A histidine stands out among the leucines of this binding site, a ring able both to hydrogen-bond and to lie against nonpolar side chains. It belongs to the target, an antitoxin Xre-like helix-turn-helix domain-containing protein from Ruegeria.

Target sequence: MSYSVRTIVILNDIKPGKFKDLEQARIDLGLTVKDLADLLQVSEATVYRAKKAPNKKLTPLESLLLGHLRENYLRPLSLA

The binder is a 75-residue minibinder that meets the target mainly through the second of its three helices.

Starting sequence: SAEELIEEAEELEEELAEEMEEVDEESEEGKKRLKQLLKMYAQLGLAIRMFKLRRTPGNRRVLRNSINKARRVLQ

Co-folded model of the target and the binder:
């Protein structure tokens, strides 16, 4: 996934999530830390560092990812 | 086949990126269009990665749905 700077500016009104929410989504989906790192296109080390700061605000892109994960993968599973 | 579905999705992902580069982001209509395209691009990209990670019937359905939505947005 690749995003331009101008496209990222358009996302500036997305309500930011917190890393703990993304980590909970990872756990709920049964994904490994490596899986999450691959989805975010970062290293596993980056994810492990972020786990030590659970209240850190997500970037707009990470917040969009969290929303998509919840809407498309968690909501149908938990409601069905 | 799974490989054919992934190829179809990746072609659409590129078409979305190309469409996004052509939008006039300075107009209000352009900003709305770019936001719509970006959300679809991110959703499609996520669906591709999830299907590559786990080739489940559920992940296949999400990927197919994301493809169908992307085609409608590009019309």
């Amino acid at each position: 996934m690749s995003y331009s700077v101008r496209t990222i500016v358009i996302l500036n009104d997305i309500k930011p999530g917190k890393f703990k929410d993304l980590e909970q989504a990872r756990i709920d989906l049964g994904l490994t830390v490596k899986d999450l790192a691959d989805l975010l296109q970062v290293s596993e080390a980056t994810v492990y560092r972020a786990k030590k700061a659970p209240n850190k605000k997500l970037t707009p892109l990470e917040s969009l990812l969290l929303g998509h994960l919840r809407e498309n993968y968690l909501r149908p599973l938990s409601l069905a | 086949s799974a490989e054919e579905l992934i190829e179809e999705a990746e072609e659409l992902e590129e078409e979305l990126a190309e469409e996004m580069e052509e939008v006039d982001e300075e107009s209000e209509e352009g900003k709305k269009r770019l936001k719509q395209l970006l959300k679809m691009y991110a959703q499609l990209g996520l669906a591709i990665r999830m299907f590559k990670l786990r080739r489940t019937p559920g992940n296949r359905r999400v990927l197919r749905n994301s493809i169908n939505k992307a085609r409608r947005v590009l019309q």

All structures and effects described here are a model's predictions, and none has been measured. Each trial swaps binder residues in the working design, the best one so far.

## Trial 1: Glu25 to Asp, Tyr41 to Asp, Leu53 to Lys

The binder's loop residue Glu25 forms a salt bridge with target Arg6. On helix 2, Tyr41 touches target Met1, and Leu53 touches target Asp35 and Leu39. In summary, the three swaps are a large predicted setback. The model cannot place the variant reliably. Putting charges at two packing positions may be the cost, though no swap is isolated.

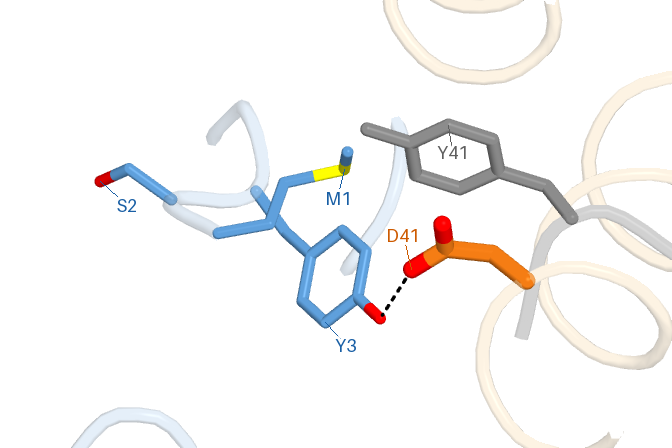
Tyr41 to Asp beside target Met1 and Tyr3, with the old side chain gray, the new one orange and target residues blue. The close-ups each come from a single predicted structure, whose polar contacts are dashed; the discussion ignores those that don't recur across predictions.

## Trial 2: Val62 to Ala

Val62, on binder helix 3, rests against target Tyr73. Per the model, alanine probably lowers affinity. No dependable complex emerges, but alanine is plausibly too short to reach the ring.

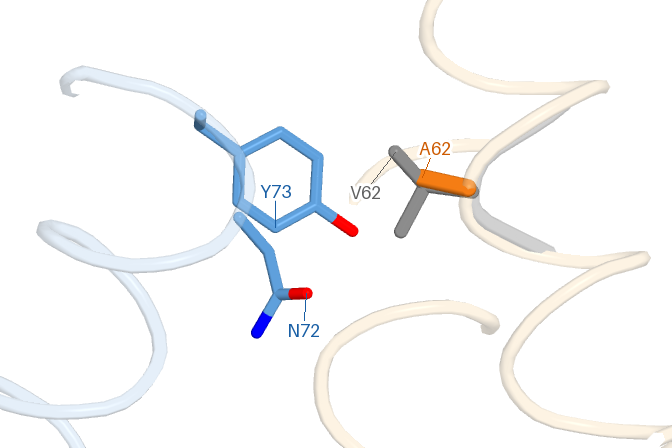
Val62 to Ala beside target Asn72 and Tyr73.

## Trial 3: Met20 to Ser, Ala42 to Gln

Met20, on helix 1, hydrogen-bonds through its backbone to target Arg6, while Ala42 on helix 2 meets target Leu64. Of the two designs, the better predicted binder is the working design. The variant's placement is uncertain. Glutamine may crowd a close approach between helices, or serine may give up useful bulk.

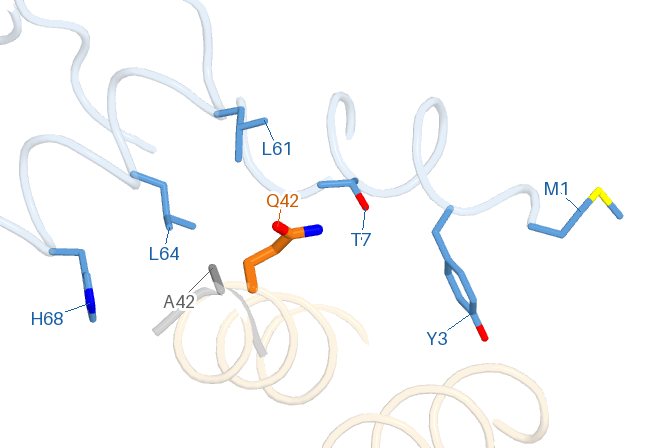
Ala42 to Gln near target Leu61, Leu64 and His68.

## Trial 4: Glu21 to Asp, Glu25 to Asp, Leu46 to Ile

Glu21 on helix 1 grazes target Arg6, the partner of Glu25. Leu46 on helix 2 sits among target Leu65, His68 and Leu69. The variant is predicted to bind worse, and its contacts are unresolved. Isoleucine branches nearer the backbone and may fit this hollow poorly, although the shortened acids could contribute.

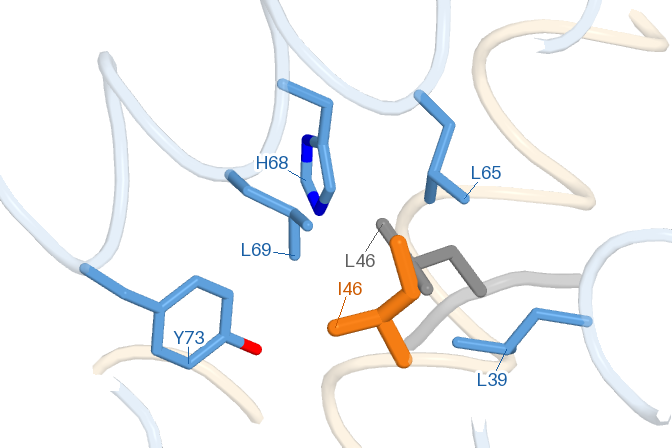
Leu46 to Ile among target Leu65, His68 and Leu69.

## Trial 5: Gln43 to Ser, Arg54 to Ala

Gln43 on helix 2 lies against target His68. Arg54, in the following loop, bonds to the backbone of target Gly30 and pairs with target Asp35. The pair of swaps amounts to a predicted setback. No clear binding arrangement results; both replacements probably lack the reach for the old contacts.

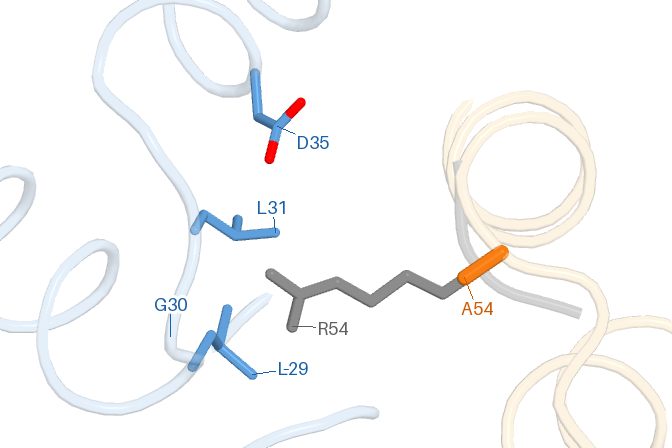
Arg54 to Ala near target Gly30 and Asp35.

## Trial 6: Val23 to Leu

Val23, in the binder's first loop, makes a backbone hydrogen bond to target Arg6. According to the model, leucine probably reduces affinity. The complex becomes uncertain, and the contacts do not explain why, since leucine offers the same backbone.

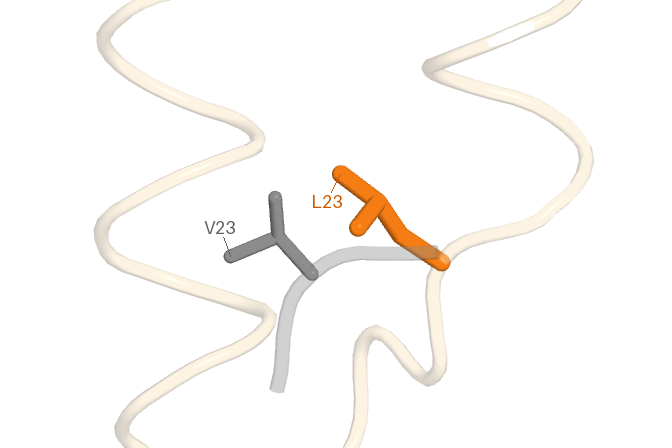
Val23 to Leu, with no target residue near enough to draw.

## Trial 7: Leu46 to Arg

Leu46 occupies the hollow formed by target Leu65, His68 and Leu69. Between the working design and the arginine variant, the working design is by far the better predicted binder. The model finds no convincing fit, likely because burying a long, charged side chain among leucines is costly.

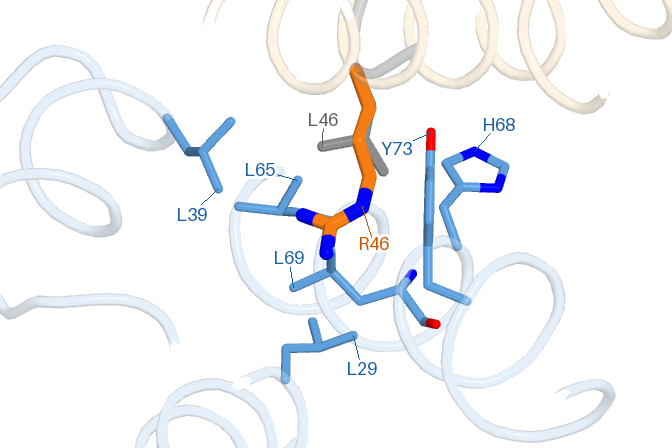
Leu46 to Arg, overlaid on the earlier pose, near target Leu65, His68 and Leu69.

## Trial 8: Asn59 to Leu

Asn59 on helix 3 only brushes target Tyr73. The leucine variant is expected to bind worse. It has no trustworthy docked position, and so faint an original contact does not account for the loss.

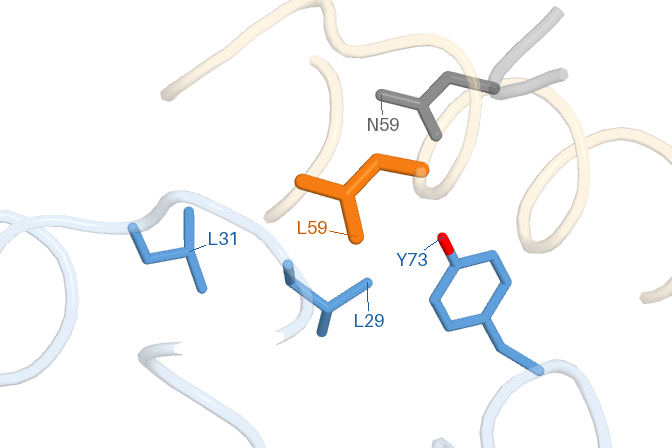
Asn59 to Leu near target Leu29, Leu31 and Tyr73.

## Trial 9: Leu38 to Val, Arg54 to Ile

Leu38 on helix 2 contacts target Tyr3, Thr7 and Leu11, while Arg54 holds target Gly30 and Asp35. Taken together, the swaps are a predicted setback. The new contacts cannot be read, but an isoleucine side chain can make neither of arginine's polar bonds. That would fit trial 5, though neither trial changes Arg54 alone.

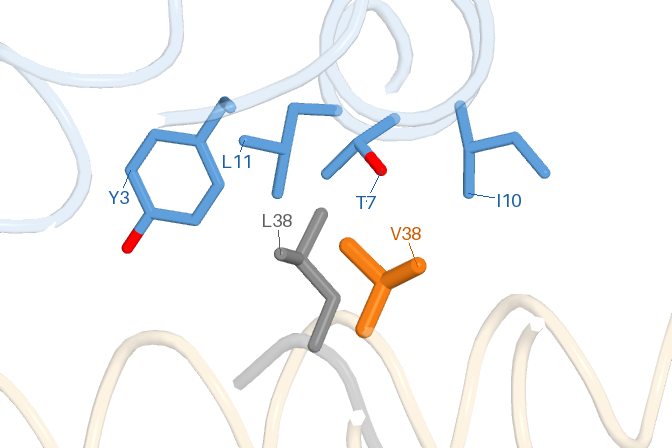
Leu38 to Val among target Tyr3, Thr7, Ile10 and Leu11.

## Trial 10: Val23 to Thr, Leu34 to Val, Leu53 to Pro

The backbone of Val23 bonds to target Arg6. On helix 2, Leu34 touches target Ile10, and Leu53 touches target Asp35 and Leu39. Per the model, these swaps probably weaken binding. The variant settles into no clear position. Proline may distort the end of the helix, and valine may fall short of target Ile10.

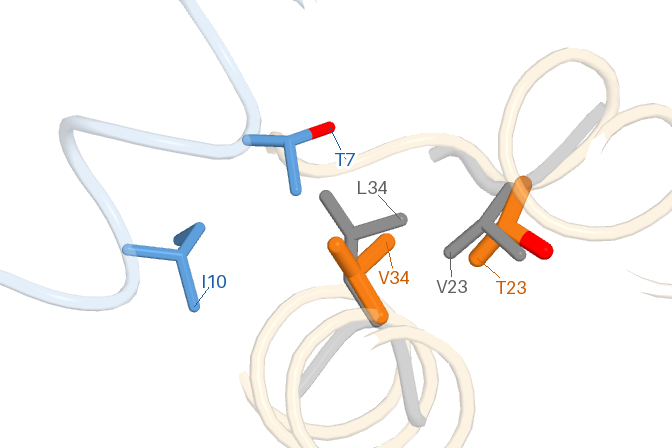
Leu34 to Val and Val23 to Thr, overlaid on the earlier pose, with target Thr7 and Ile10.

## Trial 11: Lys39 to Ile

Lys39 on helix 2 meets target His68 through a backbone hydrogen bond. Of the two designs, the variant is by far the better predicted binder, and it becomes the working design.

Ile39 lies against target Leu64. Elsewhere, binder Leu38 reaches target Ile10, Arg49 bonds to the backbone of target Asp38, and Asn59 meets target Tyr73, while Arg54 loses its salt bridge. A nonpolar side chain probably suits this leucine-rich surface better than lysine and helps seat the whole helix.

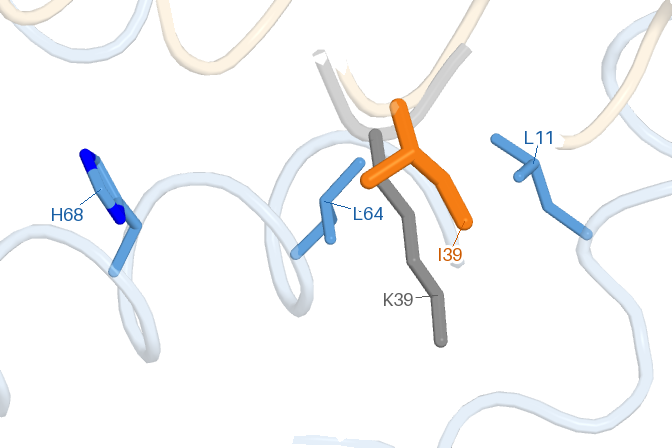
Lys39 to Ile near target Leu11, Leu64 and His68.

## Trial 12: Ala47 to Pro, Arg49 to Lys, Val62 to Pro

Ala47 on helix 2 skims target Tyr73, which Val62 contacts more fully. Arg49, also on helix 2, bonds to the backbone of target Asp38 and Leu39 and touches target Gln41. The variant is predicted to bind far worse.

Lys49 keeps the bond to Asp38 but loses the bond to Leu39 and the Gln41 contact, and binder Asn59 leaves Tyr73. Both prolines touch the target, yet probably strain their helices. The blame cannot be divided.

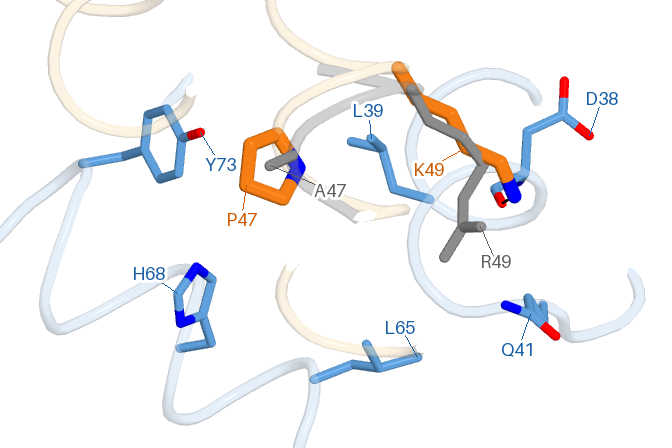
Arg49 to Lys and Ala47 to Pro near target Asp38, Leu39, Gln41 and His68.

## Trial 13: Leu38 to Gln

Leu38 now nestles among target Tyr3, Thr7, Ile10 and Leu11. In summary, glutamine is a large predicted setback. The model no longer defines the complex. Because the two side chains are similar in size, a polar amide in a mostly nonpolar patch is the likely problem.

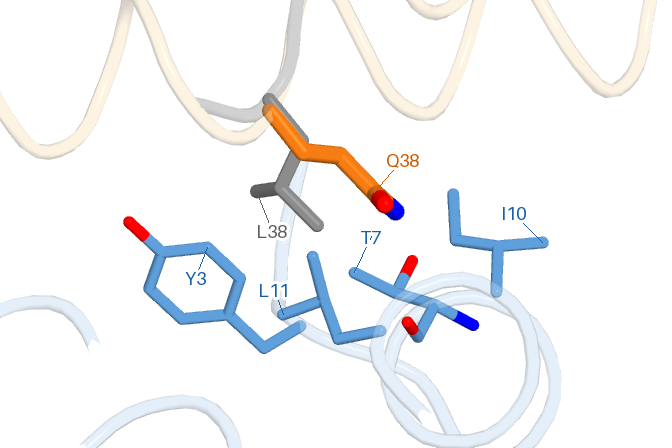
Leu38 to Gln, overlaid on the earlier pose, among target Tyr3, Thr7, Ile10 and Leu11.

## Trial 14: Ala47 to Gly

Ala47 makes only glancing contact with target Tyr73. Per the model, glycine probably leaves affinity about the same, and the swap is not kept. The glancing contact persists, although binder Leu38 loses target Ile10. The alanine methyl apparently contributes little.

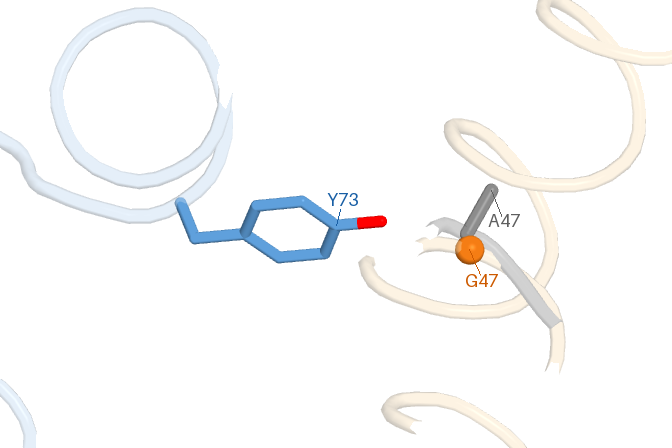
Ala47 to Gly beside target Tyr73.

## Trial 15: Lys35 to Arg, Gln43 to Tyr

On helix 2, Lys35 forms a salt bridge with target Asp13, and Gln43 touches target His68. Of the two designs, the better predicted binder is the variant, so both swaps carry forward.

Arg35 keeps the salt bridge, lies against target Ile10 and bonds to its backbone. Tyr43 spans target Leu64 and His68, and binder Ala42 gains target Leu65. Each larger side chain keeps an old contact while adding to it, so either or both may be responsible.

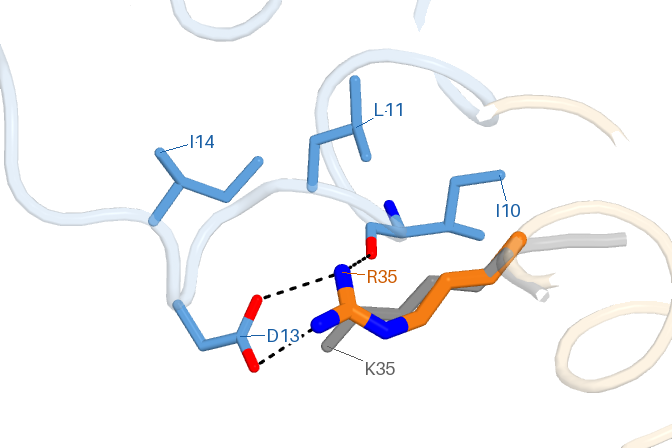
Lys35 to Arg near target Ile10 and Asp13.

## Trial 16: Arg49 to Leu

Arg49 runs along target Asp38, Leu39 and Gln41, bonding to the backbone of the first two. The leucine variant is expected to bind far worse.

Leu49 retains only nonpolar contact with Leu39. Binder Met20 gains target Tyr3, but Tyr41, Ala42 and Tyr43 lose target Met1, Leu65 and Leu64, respectively. Arginine's hydrogen bonds probably anchor the helix, a reading consistent with the lysine in trial 12.

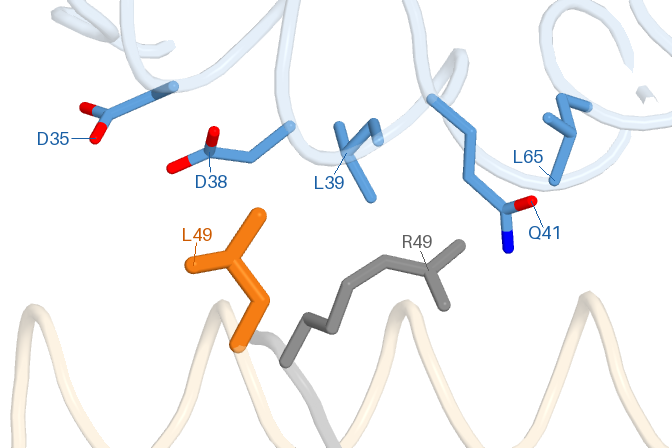
Arg49 to Leu near target Asp38, Leu39 and Gln41.

## Trial 17: Glu25 to Asp

Glu25, the salt-bridge partner of target Arg6, now changes alone. The swap amounts to a neutral change in predicted binding and is not kept. Asp25 makes the same contacts, perhaps because the loop accommodates a shorter acid. This points to the other swaps in trials 1 and 4, though those used an earlier design.

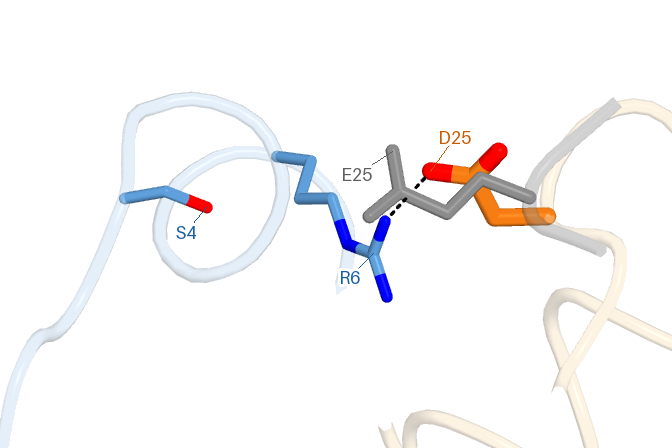
Glu25 to Asp beside target Ser4 and Arg6.

## Trial 18: Glu25 to Arg

This swap reverses the charge of Glu25, still paired with target Arg6. According to the model, it probably lowers affinity sharply. No reliable complex remains. Repulsion between the arginines may contribute, but the contacts cannot distinguish charge from the effects of arginine's size and shape.

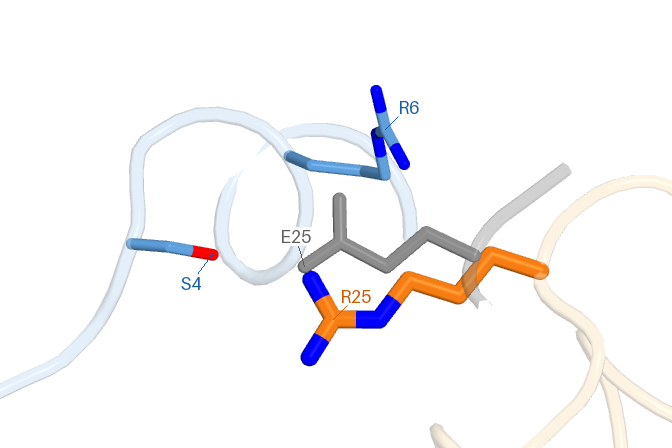
Glu25 to Arg beside target Ser4 and Arg6.

## Trial 19: Glu25 to Lys, Leu38 to Val, Ala47 to Asp

Glu25 pairs with target Arg6, Leu38 at this stage touches target Tyr3 and Leu11, and Ala47 grazes target Tyr73. Between the two designs, the variant is the better predicted binder, and all three swaps are kept.

Asp47 hydrogen-bonds to target His68 and Tyr73. Val38 contacts target Thr7, Ile10 and Leu11, and Lys25 still touches Arg6, without the salt bridge. Binder Ile39 gains target Leu11, while Leu53 loses target Leu39.

The new hydrogen bonds are a plausible source of the gain, but no swap is isolated. Lysine's presence suggests that positive charge alone does not explain trial 18, and valine's adds suspicion to the Arg54 swap in trial 9.

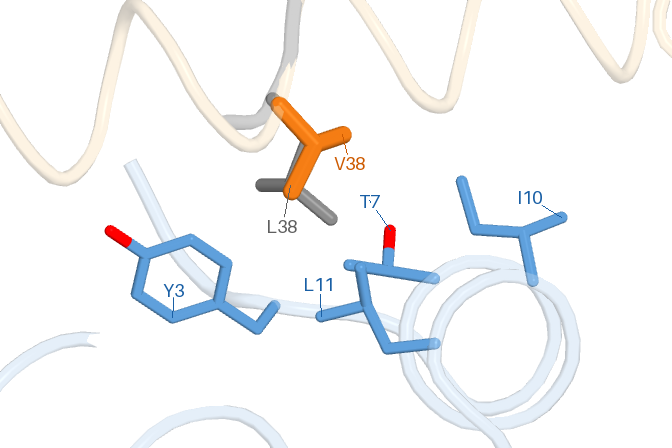
Leu38 to Val among target Tyr3, Thr7, Ile10 and Leu11.

## What the target wants

The best design overall comes from trial 19 and is predicted to bind far better than the start, with a confidently modelled interface. It carries Glu25 to Lys, Lys35 to Arg, Leu38 to Val, Lys39 to Ile, Gln43 to Tyr and Ala47 to Asp.

Final sequence: SAEELIEEAEELEEELAEEMEEVDKESEEGKKRLRQLVIMYAYLGLDIRMFKLRRTPGNRRVLRNSINKARRVLQ

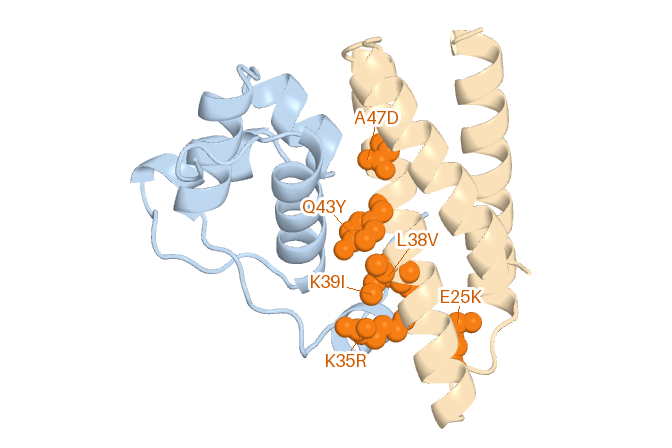
The final complex, with the target pale blue, the binder pale orange and side chains that differ from the start as orange spheres.

The predictions favor a nonpolar face along binder helix 2. Isoleucine at 39, against target Leu11 and Leu64, has the clearest support. Around it belong leucine or valine at 38 and leucine at 46, with Val62 on helix 3 covering target Tyr73.

They also favor polar groups that reach specific partners, above all Arg49 for the backbone of target Asp38 and Leu39. Supported only in combinations are Arg35 for target Ile10 and Asp13, Tyr43 over target His68, Asp47 for target His68 and Tyr73, and Arg54 for the backbone around target Gly30. Position 25 accepts either acid, and also lysine in the final design, where binder Glu26 pairs with target Arg6.

The predictions argue against glutamine at 38, arginine at 25 or 46, leucine at 23, 49 or 59, alanine at 62, and probably proline within the helices. They favor keeping the middle of the interface nonpolar, with charged side chains placed where the target offers them a partner.